Redesigning an antibody against barstar

The target, barstar (barnase inhibitor) from Micromonospora, or possibly one domain of it: MSASWVIDLDGDVDRATLGRLRAVLGLSEVGRLGDDWDELFGEVKRTIAGVSTNVGLWRDVDSRGWRLDIDLLAEPDDSDVQDLLAAVRAQVEAAGVQVASIASRR

The starting antibody Fv, with its heavy chain (HC) and light chain (LC) each numbered sequentially: VH: QITLKESGPTLVKPTQTLTLTCTFSGFSLTKSYVLLSWIRQPPGKALEWLASISGSGNKNNNPSLKSRLTVTKDTSKNQVVLTMTNMDPVDTATYYCARGMLMFGRLRGFGVWGQGTLVTVSS VL: DIQMTQSPSSLSTSVGDRVTITCRASQGIYYQLAWYQQKPGKAPKLLIYAANILKSGVASRFSGSGSGTDFTFTISSLQPEDVATYFCQQYKSLPYTFGQGTKLEIK

The predicted pose of the binder on its target:
Amino acid sequence: MSASWVIDLDGDVDRATLGRLRAVLGLSEVGRLGDDWDELFGEVKRTIAGVSTNVGLWRDVDSRGWRLDIDLLAEPDDSDVQDLLAAVRAQVEAAGVQVASIASRR
Amino acid sequence: QITLKESGPTLVKPTQTLTLTCTFSGFSLTKSYVLLSWIRQPPGKALEWLASISGSGNKNNNPSLKSRLTVTKDTSKNQVVLTMTNMDPVDTATYYCARGMLMFGRLRGFGVWGQGTLVTVSS
Amino acid sequence: DIQMTQSPSSLSTSVGDRVTITCRASQGIYYQLAWYQQKPGKAPKLLIYAANILKSGVASRFSGSGSGTDFTFTISSLQPEDVATYFCQQYKSLPYTFGQGTKLEIK
């Protein structure tokens, strides 16, 4: 079982959207949109759908695309991972952001 | 674009102290989630991590070389400096600086590297 | 220190073939493992971190798997530009340590 997932977000993240993402995901206030070189815009250690995780919100320095990095802190079963991913997708969508893709490389 | 460039002497005599400077651009070494490291590669051999300094100022040295290594940063000049004392011919290697990102103190690989500088230690 | 042992040390195969390289850690490192590509005279290039996450901009033919002590790096269909040496690296514990490398060549 992969210990990490990446959720690519569709579209740009403005100040209001960043605020909503931070609120729904419980992310810290790290990074500022006006700082062109900031890459980490929030992080949290929390349990999502019964899975202990580290979650980080990143803006890629090259593509300027937005993504969530999700590190699992324990080895869950496949159904727990699907529940985790569904919960995170729902939170992202509640913030008004579409998910472009979810990747865990086999 | 993020760039890193190593500079310093390319030839050093045994027992001398090596000082290498990594000059970088495209980011500031002030964020706790940014790590700059020195990593060397002897010709034809594996990479060896030497030392790291974070944006928050936390430092770590490879224990096998700990007393020989000093790493410092100058954030106003966008520079990190490695000092390595008592050089020996076995220290002949290409020396790289490399940038990594941390999440909750855990590295996520070294995603940006300098071109490297070959340092030859010879009498 | 955690030793990283790669297998094989060298590999020669054909364009289009599936390539598999393994990396074994002397102690459990969970998923805190990266894979690098290094071409002669060049610095390493990060391909994969956290055992299986492709770095942005890396071709999808590259993949990684494994956790704990046993890790696998795969090129699904070898391309001419993939000729290089490949290294694993653990970052669970200091000192960070690298595998000795696998030199990949085309027949």

All structures and outcomes described here are computed predictions, and none was checked by experiment.

1. The first swap was HC Gly26Leu, in CDR-H1. The starting design could not be placed reliably on barstar, so the glycine had no assignable contacts. Predicted binding was improved, and this design became the reference, the running best on which later steps were built. The leucine rested against barstar Trp37, probably supplying a hydrophobic foothold that glycine could not.

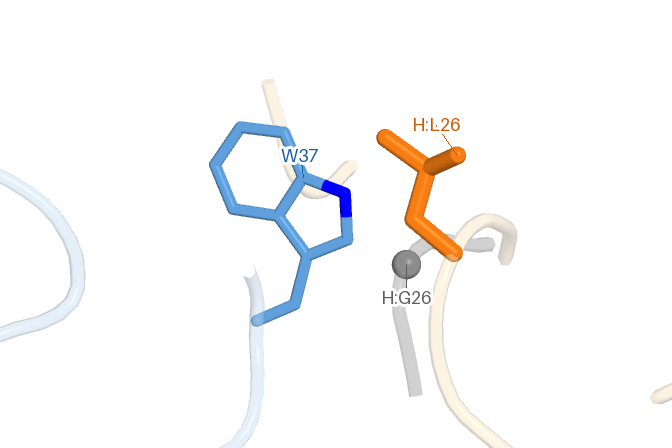
HC Gly26Leu beside barstar Trp37, with the old binder overlaid on the new pose, the old residue gray, the new one orange and the target blue. Each close-up shows one of several predicted models, with close polar atoms joined by dashes; the text goes by what most predictions agree on, which may be fewer bonds.

2. HC Arg99Val replaced a CDR-H3 arginine that formed a salt bridge with barstar Glu39. The swap was predicted to diminish binding sharply and was dropped. The complex no longer had a dependable arrangement, suggesting that the charge pair helped anchor it.

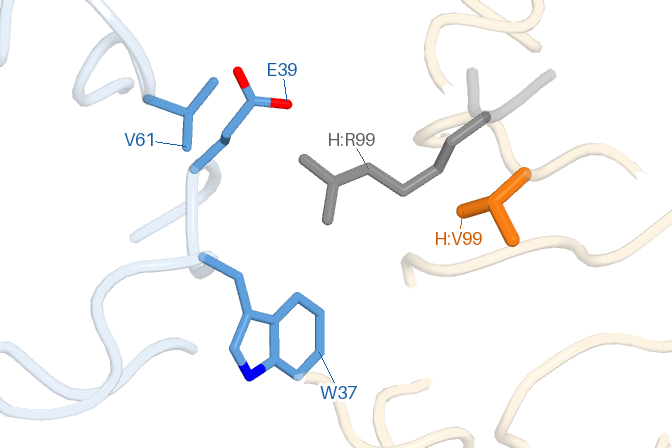
HC Arg99Val with barstar Trp37, Glu39 and Val61.

3. This step combined HC Leu26Gly + HC Lys31Ser + HC Asn60Asp + LC Tyr30Asn. The leucine had touched barstar Trp37, the lysine had paired with its Asp38, and the tyrosine had leaned on its Met1, while the asparagine had no regular partner. Predicted binding was reduced, so the reference stayed. The pose became uncertain, plausibly through the loss of those contacts, though no single swap could be blamed.

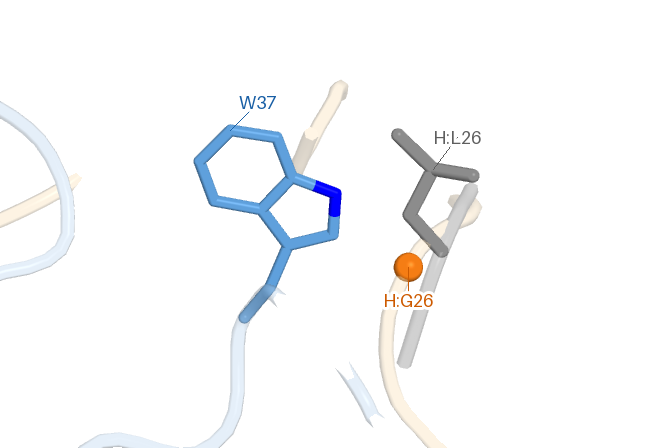
HC Leu26Gly next to barstar Trp37.

4. LC Tyr31Arg changed a CDR-L1 residue lying against barstar Ala3. It was predicted to diminish binding and was not kept. No clear pose emerged; a flexible, charged side chain may suit that small nonpolar spot less than a ring does.

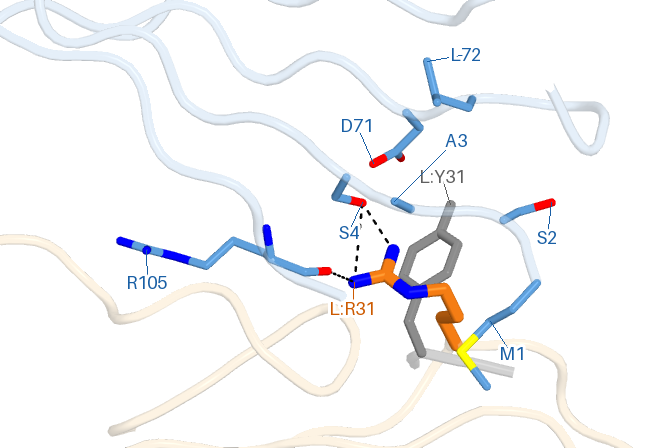
LC Tyr31Arg near barstar Met1 to Ser4, Asp71, Leu72 and Arg105.

5. In CDR-L2, LC Ile53Glu altered a side chain that touched barstar Ser4 and Val6. Predicted binding was greatly reduced, and the isoleucine stayed. The variant's placement was unresolved, but repulsion between the glutamate and nearby barstar Asp69 was a possible cause.

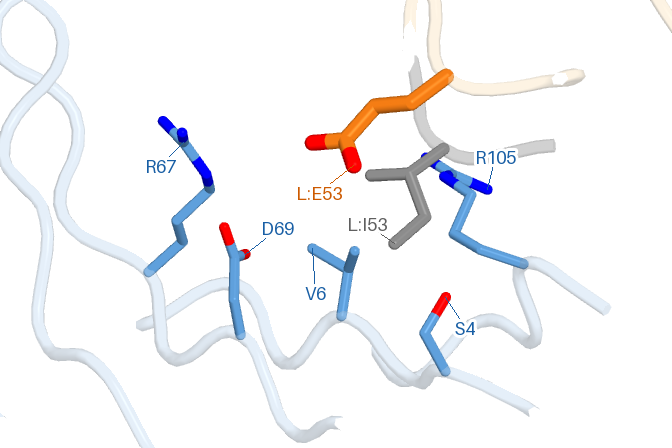
LC Ile53Glu with barstar Ser4, Val6, Arg67, Asp69 and Arg105.

6. HC Leu102Asn exchanged a CDR-H3 leucine that only grazed barstar Leu40, Glu43 and Trp58. The swap was set aside after it was predicted to diminish binding. It left no trustworthy pose, which such faint contacts did not readily explain.

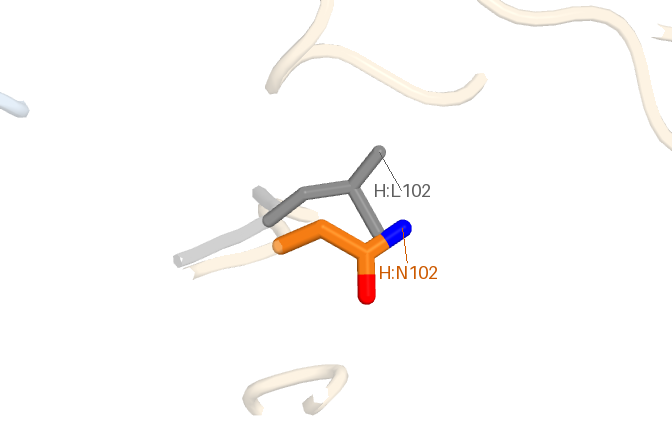
HC Leu102Asn, with no barstar residue close enough to draw.

7. Next door, HC Met101Pro replaced a methionine lying against barstar Glu39 and Trp58. Predicted binding was essentially unchanged, and the reference held. Proline kept only the Trp58 contact. Elsewhere, HC Tyr33 gained a hydrogen bond to barstar Asp38 and LC Tyr31 reached its Ser4, while LC Leu54 lost a backbone hydrogen bond to its Arg67, so the changes may have canceled out.

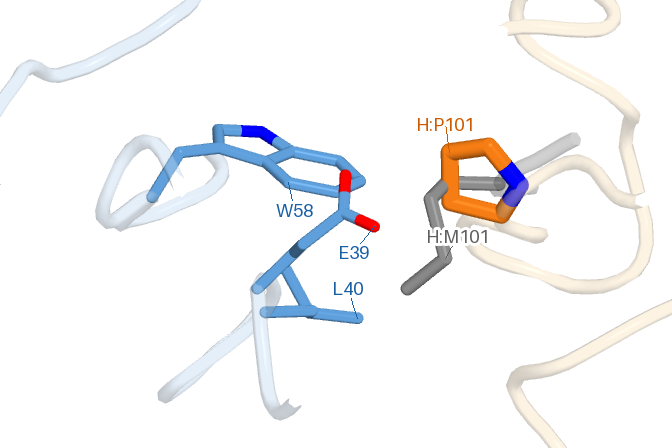
HC Met101Pro beside barstar Glu39, Leu40 and Trp58.

8. HC Phe104Ile changed a CDR-H3 residue that lay along barstar Glu43, Val44, Lys45 and Asn54, with a backbone hydrogen bond to Glu43. This was predicted to boost binding and was carried forward. Isoleucine kept all but the Lys45 contact, the pose shifted, and HC Tyr33 hydrogen-bonded to barstar Asp38. Although some contacts elsewhere disappeared, the smaller side chain may have seated the loop better against barstar's strands.

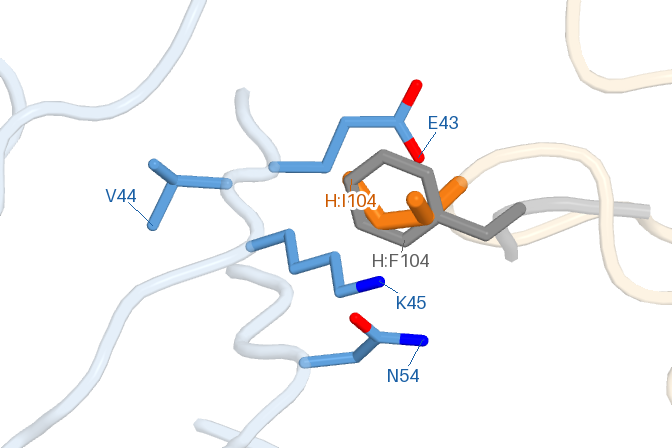
HC Phe104Ile with barstar Glu43, Val44, Lys45 and Asn54.

9. LC Tyr30Trp replaced a CDR-L1 tyrosine that now touched barstar Leu73 and Ala74 and hydrogen-bonded to the latter's backbone. Predicted binding was improved, giving a new reference. Tryptophan additionally reached barstar Ala3 and Glu75, and bonded to the Leu72 backbone instead. Its broader ring probably covered this patch more fully.

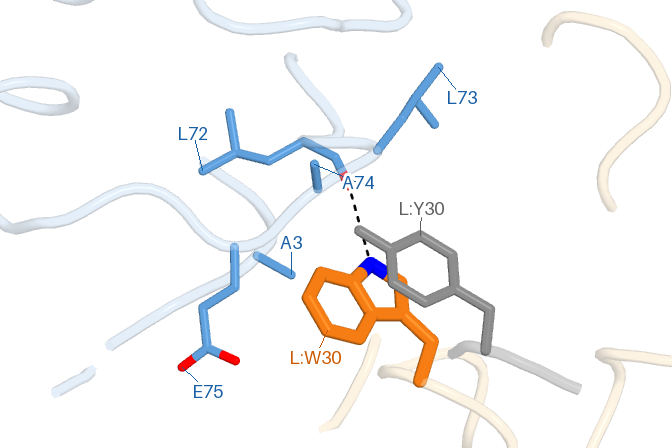
LC Tyr30Trp with barstar Ala3 and Leu72 to Glu75.

10. LC Tyr31Phe removed the hydroxyl from a residue that touched barstar Ser2 and Ala3 and hydrogen-bonded to the Met1 backbone. With predicted binding about the same, the swap was not adopted. Phenylalanine contacted only Ala3, suggesting that the hydroxyl contributed little.

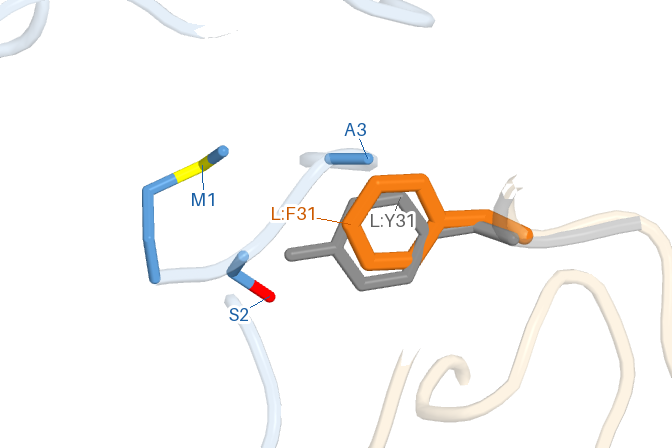
LC Tyr31Phe beside barstar Met1, Ser2 and Ala3.

11. HC Leu26Arg revisited the residue resting on barstar Trp37. Predicted binding was practically unchanged, and leucine remained. Arginine lay against the same ring, its long side chain apparently offering a comparable surface.

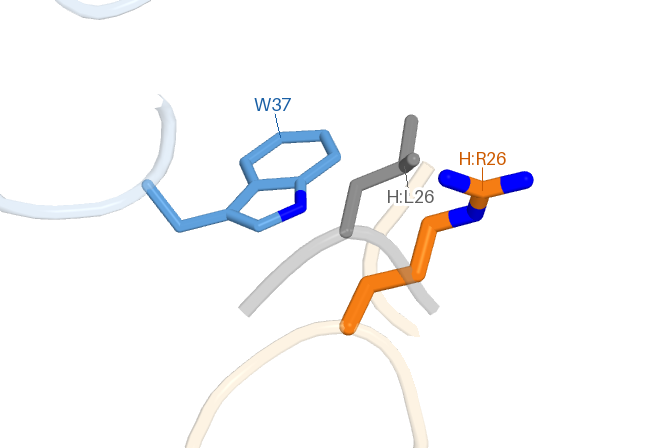
HC Leu26Arg next to barstar Trp37.

12. HC Ile104Phe restored the ring where isoleucine touched barstar Glu43, Val44 and Asn54 and made a backbone hydrogen bond to Glu43. The reversal was predicted to diminish binding substantially and was discarded. Phenylalanine regained barstar Lys45 but lost the hydrogen bond, and CDR-L1 lost contacts even as others formed elsewhere. Since phenylalanine had made that bond before step 8, its bulk may have been harder to accommodate in this background.

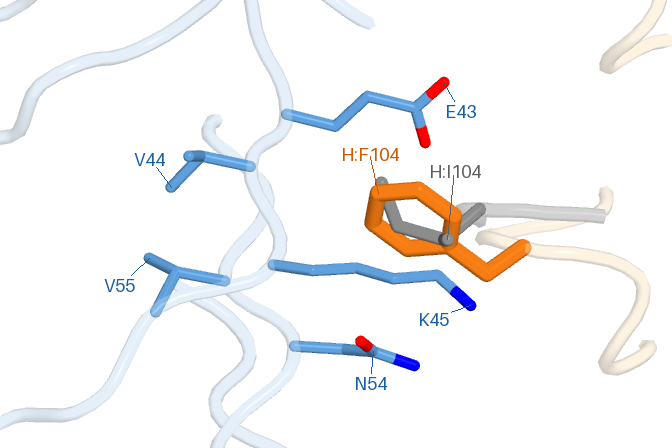
HC Ile104Phe with barstar Glu43 to Lys45, Asn54 and Val55.

13. HC Leu102Trp + HC Ile104Leu + LC Trp30His + LC Ser56Tyr came together. HC Leu102 had skimmed barstar Leu40, Glu43 and Trp58, and LC Ser56 its Asp60; HC Ile104 and LC Trp30 held the patches around barstar Glu43 and Leu73, respectively. Predicted binding was reduced, and none was kept. HC Leu104 preserved its predecessor's contacts, HC Trp102 brushed barstar Leu40, and LC Tyr56 reached its Arg105. However, LC His30 found no lasting partner and HC Arg108 lost its salt bridge to barstar Asp71. Those losses may have mattered, but the swaps could not be judged separately.

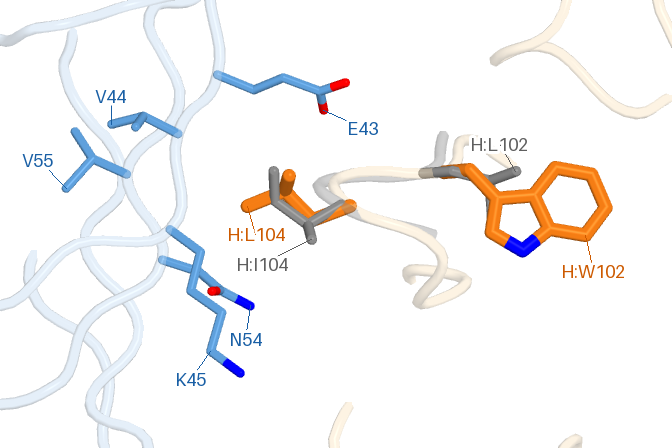
HC Ile104Leu + HC Leu102Trp with barstar Glu43 to Lys45, Asn54 and Val55.

14. LC Ile53Arg put a positive charge where isoleucine touched barstar Ser4 and Val6. It was predicted to boost binding and joined the reference. Arginine kept the Val6 contact and formed a salt bridge with barstar Asp69, despite sitting near the target's positive Arg67 and Arg105. Together with the glutamate in step 5, this suggested that Asp69 set the charge preference here.

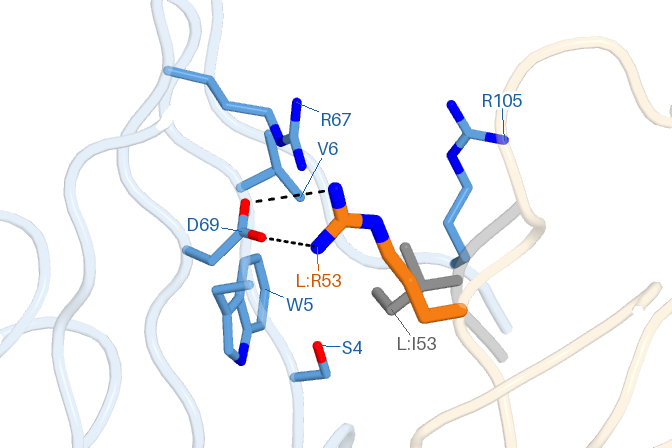
LC Ile53Arg with barstar Ser4 to Val6, Arg67, Asp69 and Arg105.

15. This step made HC Met101Leu + HC Met103Leu + LC Trp30Tyr + LC Tyr31Phe. On barstar, HC Met101 had touched Glu39 and Trp58, and HC Met103 had spanned Asn54 to Gly56, Trp58, Asp69 and Asp71. LC Trp30 by now met only the target's Ala74, and LC Tyr31 its Ala3, Asp71 and Leu73. Predicted binding was improved, and the whole set was retained. Both leucines touched barstar Trp58, with HC Leu103 also covering Asn54 to Gly56. LC Phe31 kept barstar Ala3 and Asp71, while LC Tyr30 had no consistent contact. These sparser contacts did not explain the gain, and no individual swap could claim it.

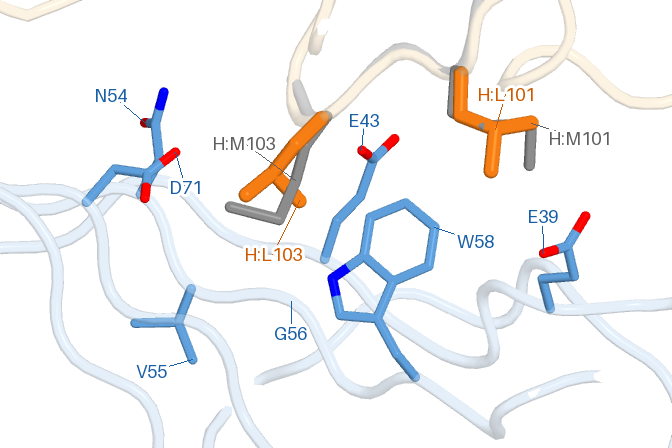
HC Met103Leu + HC Met101Leu with barstar Glu39, Glu43, Asn54 to Gly56, Trp58 and Asp71.

16. HC Arg108Leu replaced a CDR-H3 arginine that lay against barstar Trp58 and formed salt bridges with Asp69 and Asp71. Predicted binding was severely reduced, so arginine stayed. The antibody could no longer be placed with confidence, probably because leucine could not pair with that acidic patch.

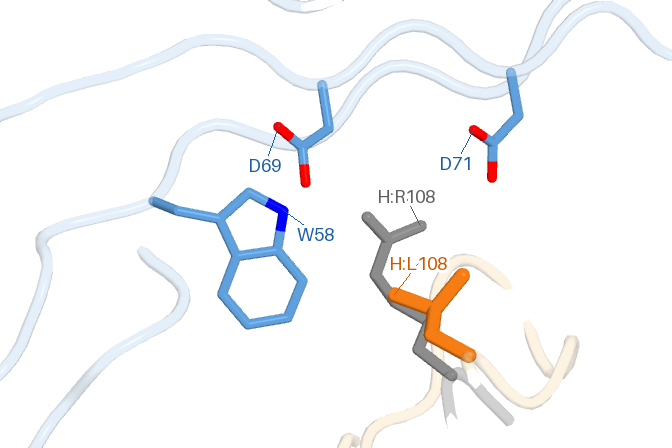
HC Arg108Leu beside barstar Trp58, Asp69 and Asp71.

17. HC Leu36Ile changed a CDR-H1 residue with no persistent hold on barstar. It left predicted binding roughly unchanged, and the reference stood. Isoleucine likewise stayed out of contact, and a new hydrogen bond between LC Ser56 and barstar Asp60 brought no evident benefit.

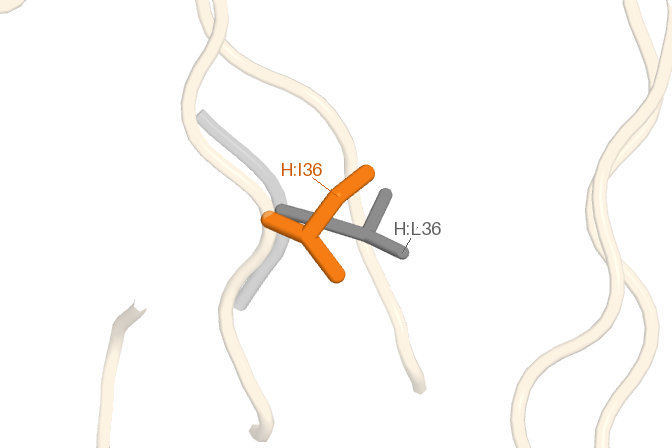
HC Leu36Ile, with no barstar residue near enough to show.

The best design came from step 15, with a confidently modelled interface and predicted binding greatly improved over the start. It carried HC Gly26Leu + HC Met101Leu + HC Met103Leu + HC Phe104Ile + LC Tyr31Phe + LC Ile53Arg, with LC position 30 back at its original tyrosine.

Its sequence: VH: QITLKESGPTLVKPTQTLTLTCTFSLFSLTKSYVLLSWIRQPPGKALEWLASISGSGNKNNNPSLKSRLTVTKDTSKNQVVLTMTNMDPVDTATYYCARGLLLIGRLRGFGVWGQGTLVTVSS VL: DIQMTQSPSSLSTSVGDRVTITCRASQGIYFQLAWYQQKPGKAPKLLIYAANRLKSGVASRFSGSGSGTDFTFTISSLQPEDVATYFCQQYKSLPYTFGQGTKLEIK

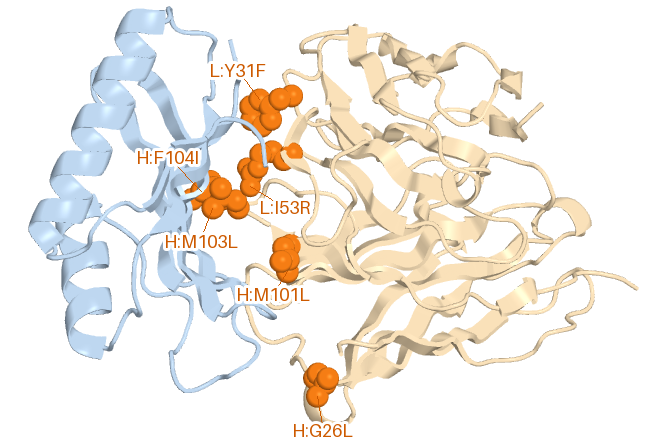
The whole final complex, with barstar pale blue, the antibody pale orange and side chains that differ from the start as orange spheres.

Overall, the predictions favored positive side chains facing barstar's acidic residues: HC Arg99 at Glu39, HC Arg108 at Asp69 and Asp71, and LC Arg53 at Asp69. HC Lys31 paired with barstar Asp35 and Asp38, and HC Tyr33 hydrogen-bonded to that Asp38, though neither was tested alone.

Around these charges, the models favored a side chain long enough to reach barstar Trp37 at HC 26, isoleucine at HC 104 with its backbone bonded to barstar Glu43, and an aromatic ring at LC 31 against barstar Ala3. Leucines at HC 101 and 103 covered barstar Trp58, but were supported only as part of a group. The changes to avoid were trading either CDR-H3 arginine for a nonpolar residue, or placing glutamate at LC 53, arginine at LC 31, asparagine at HC 102 or phenylalanine at HC 104.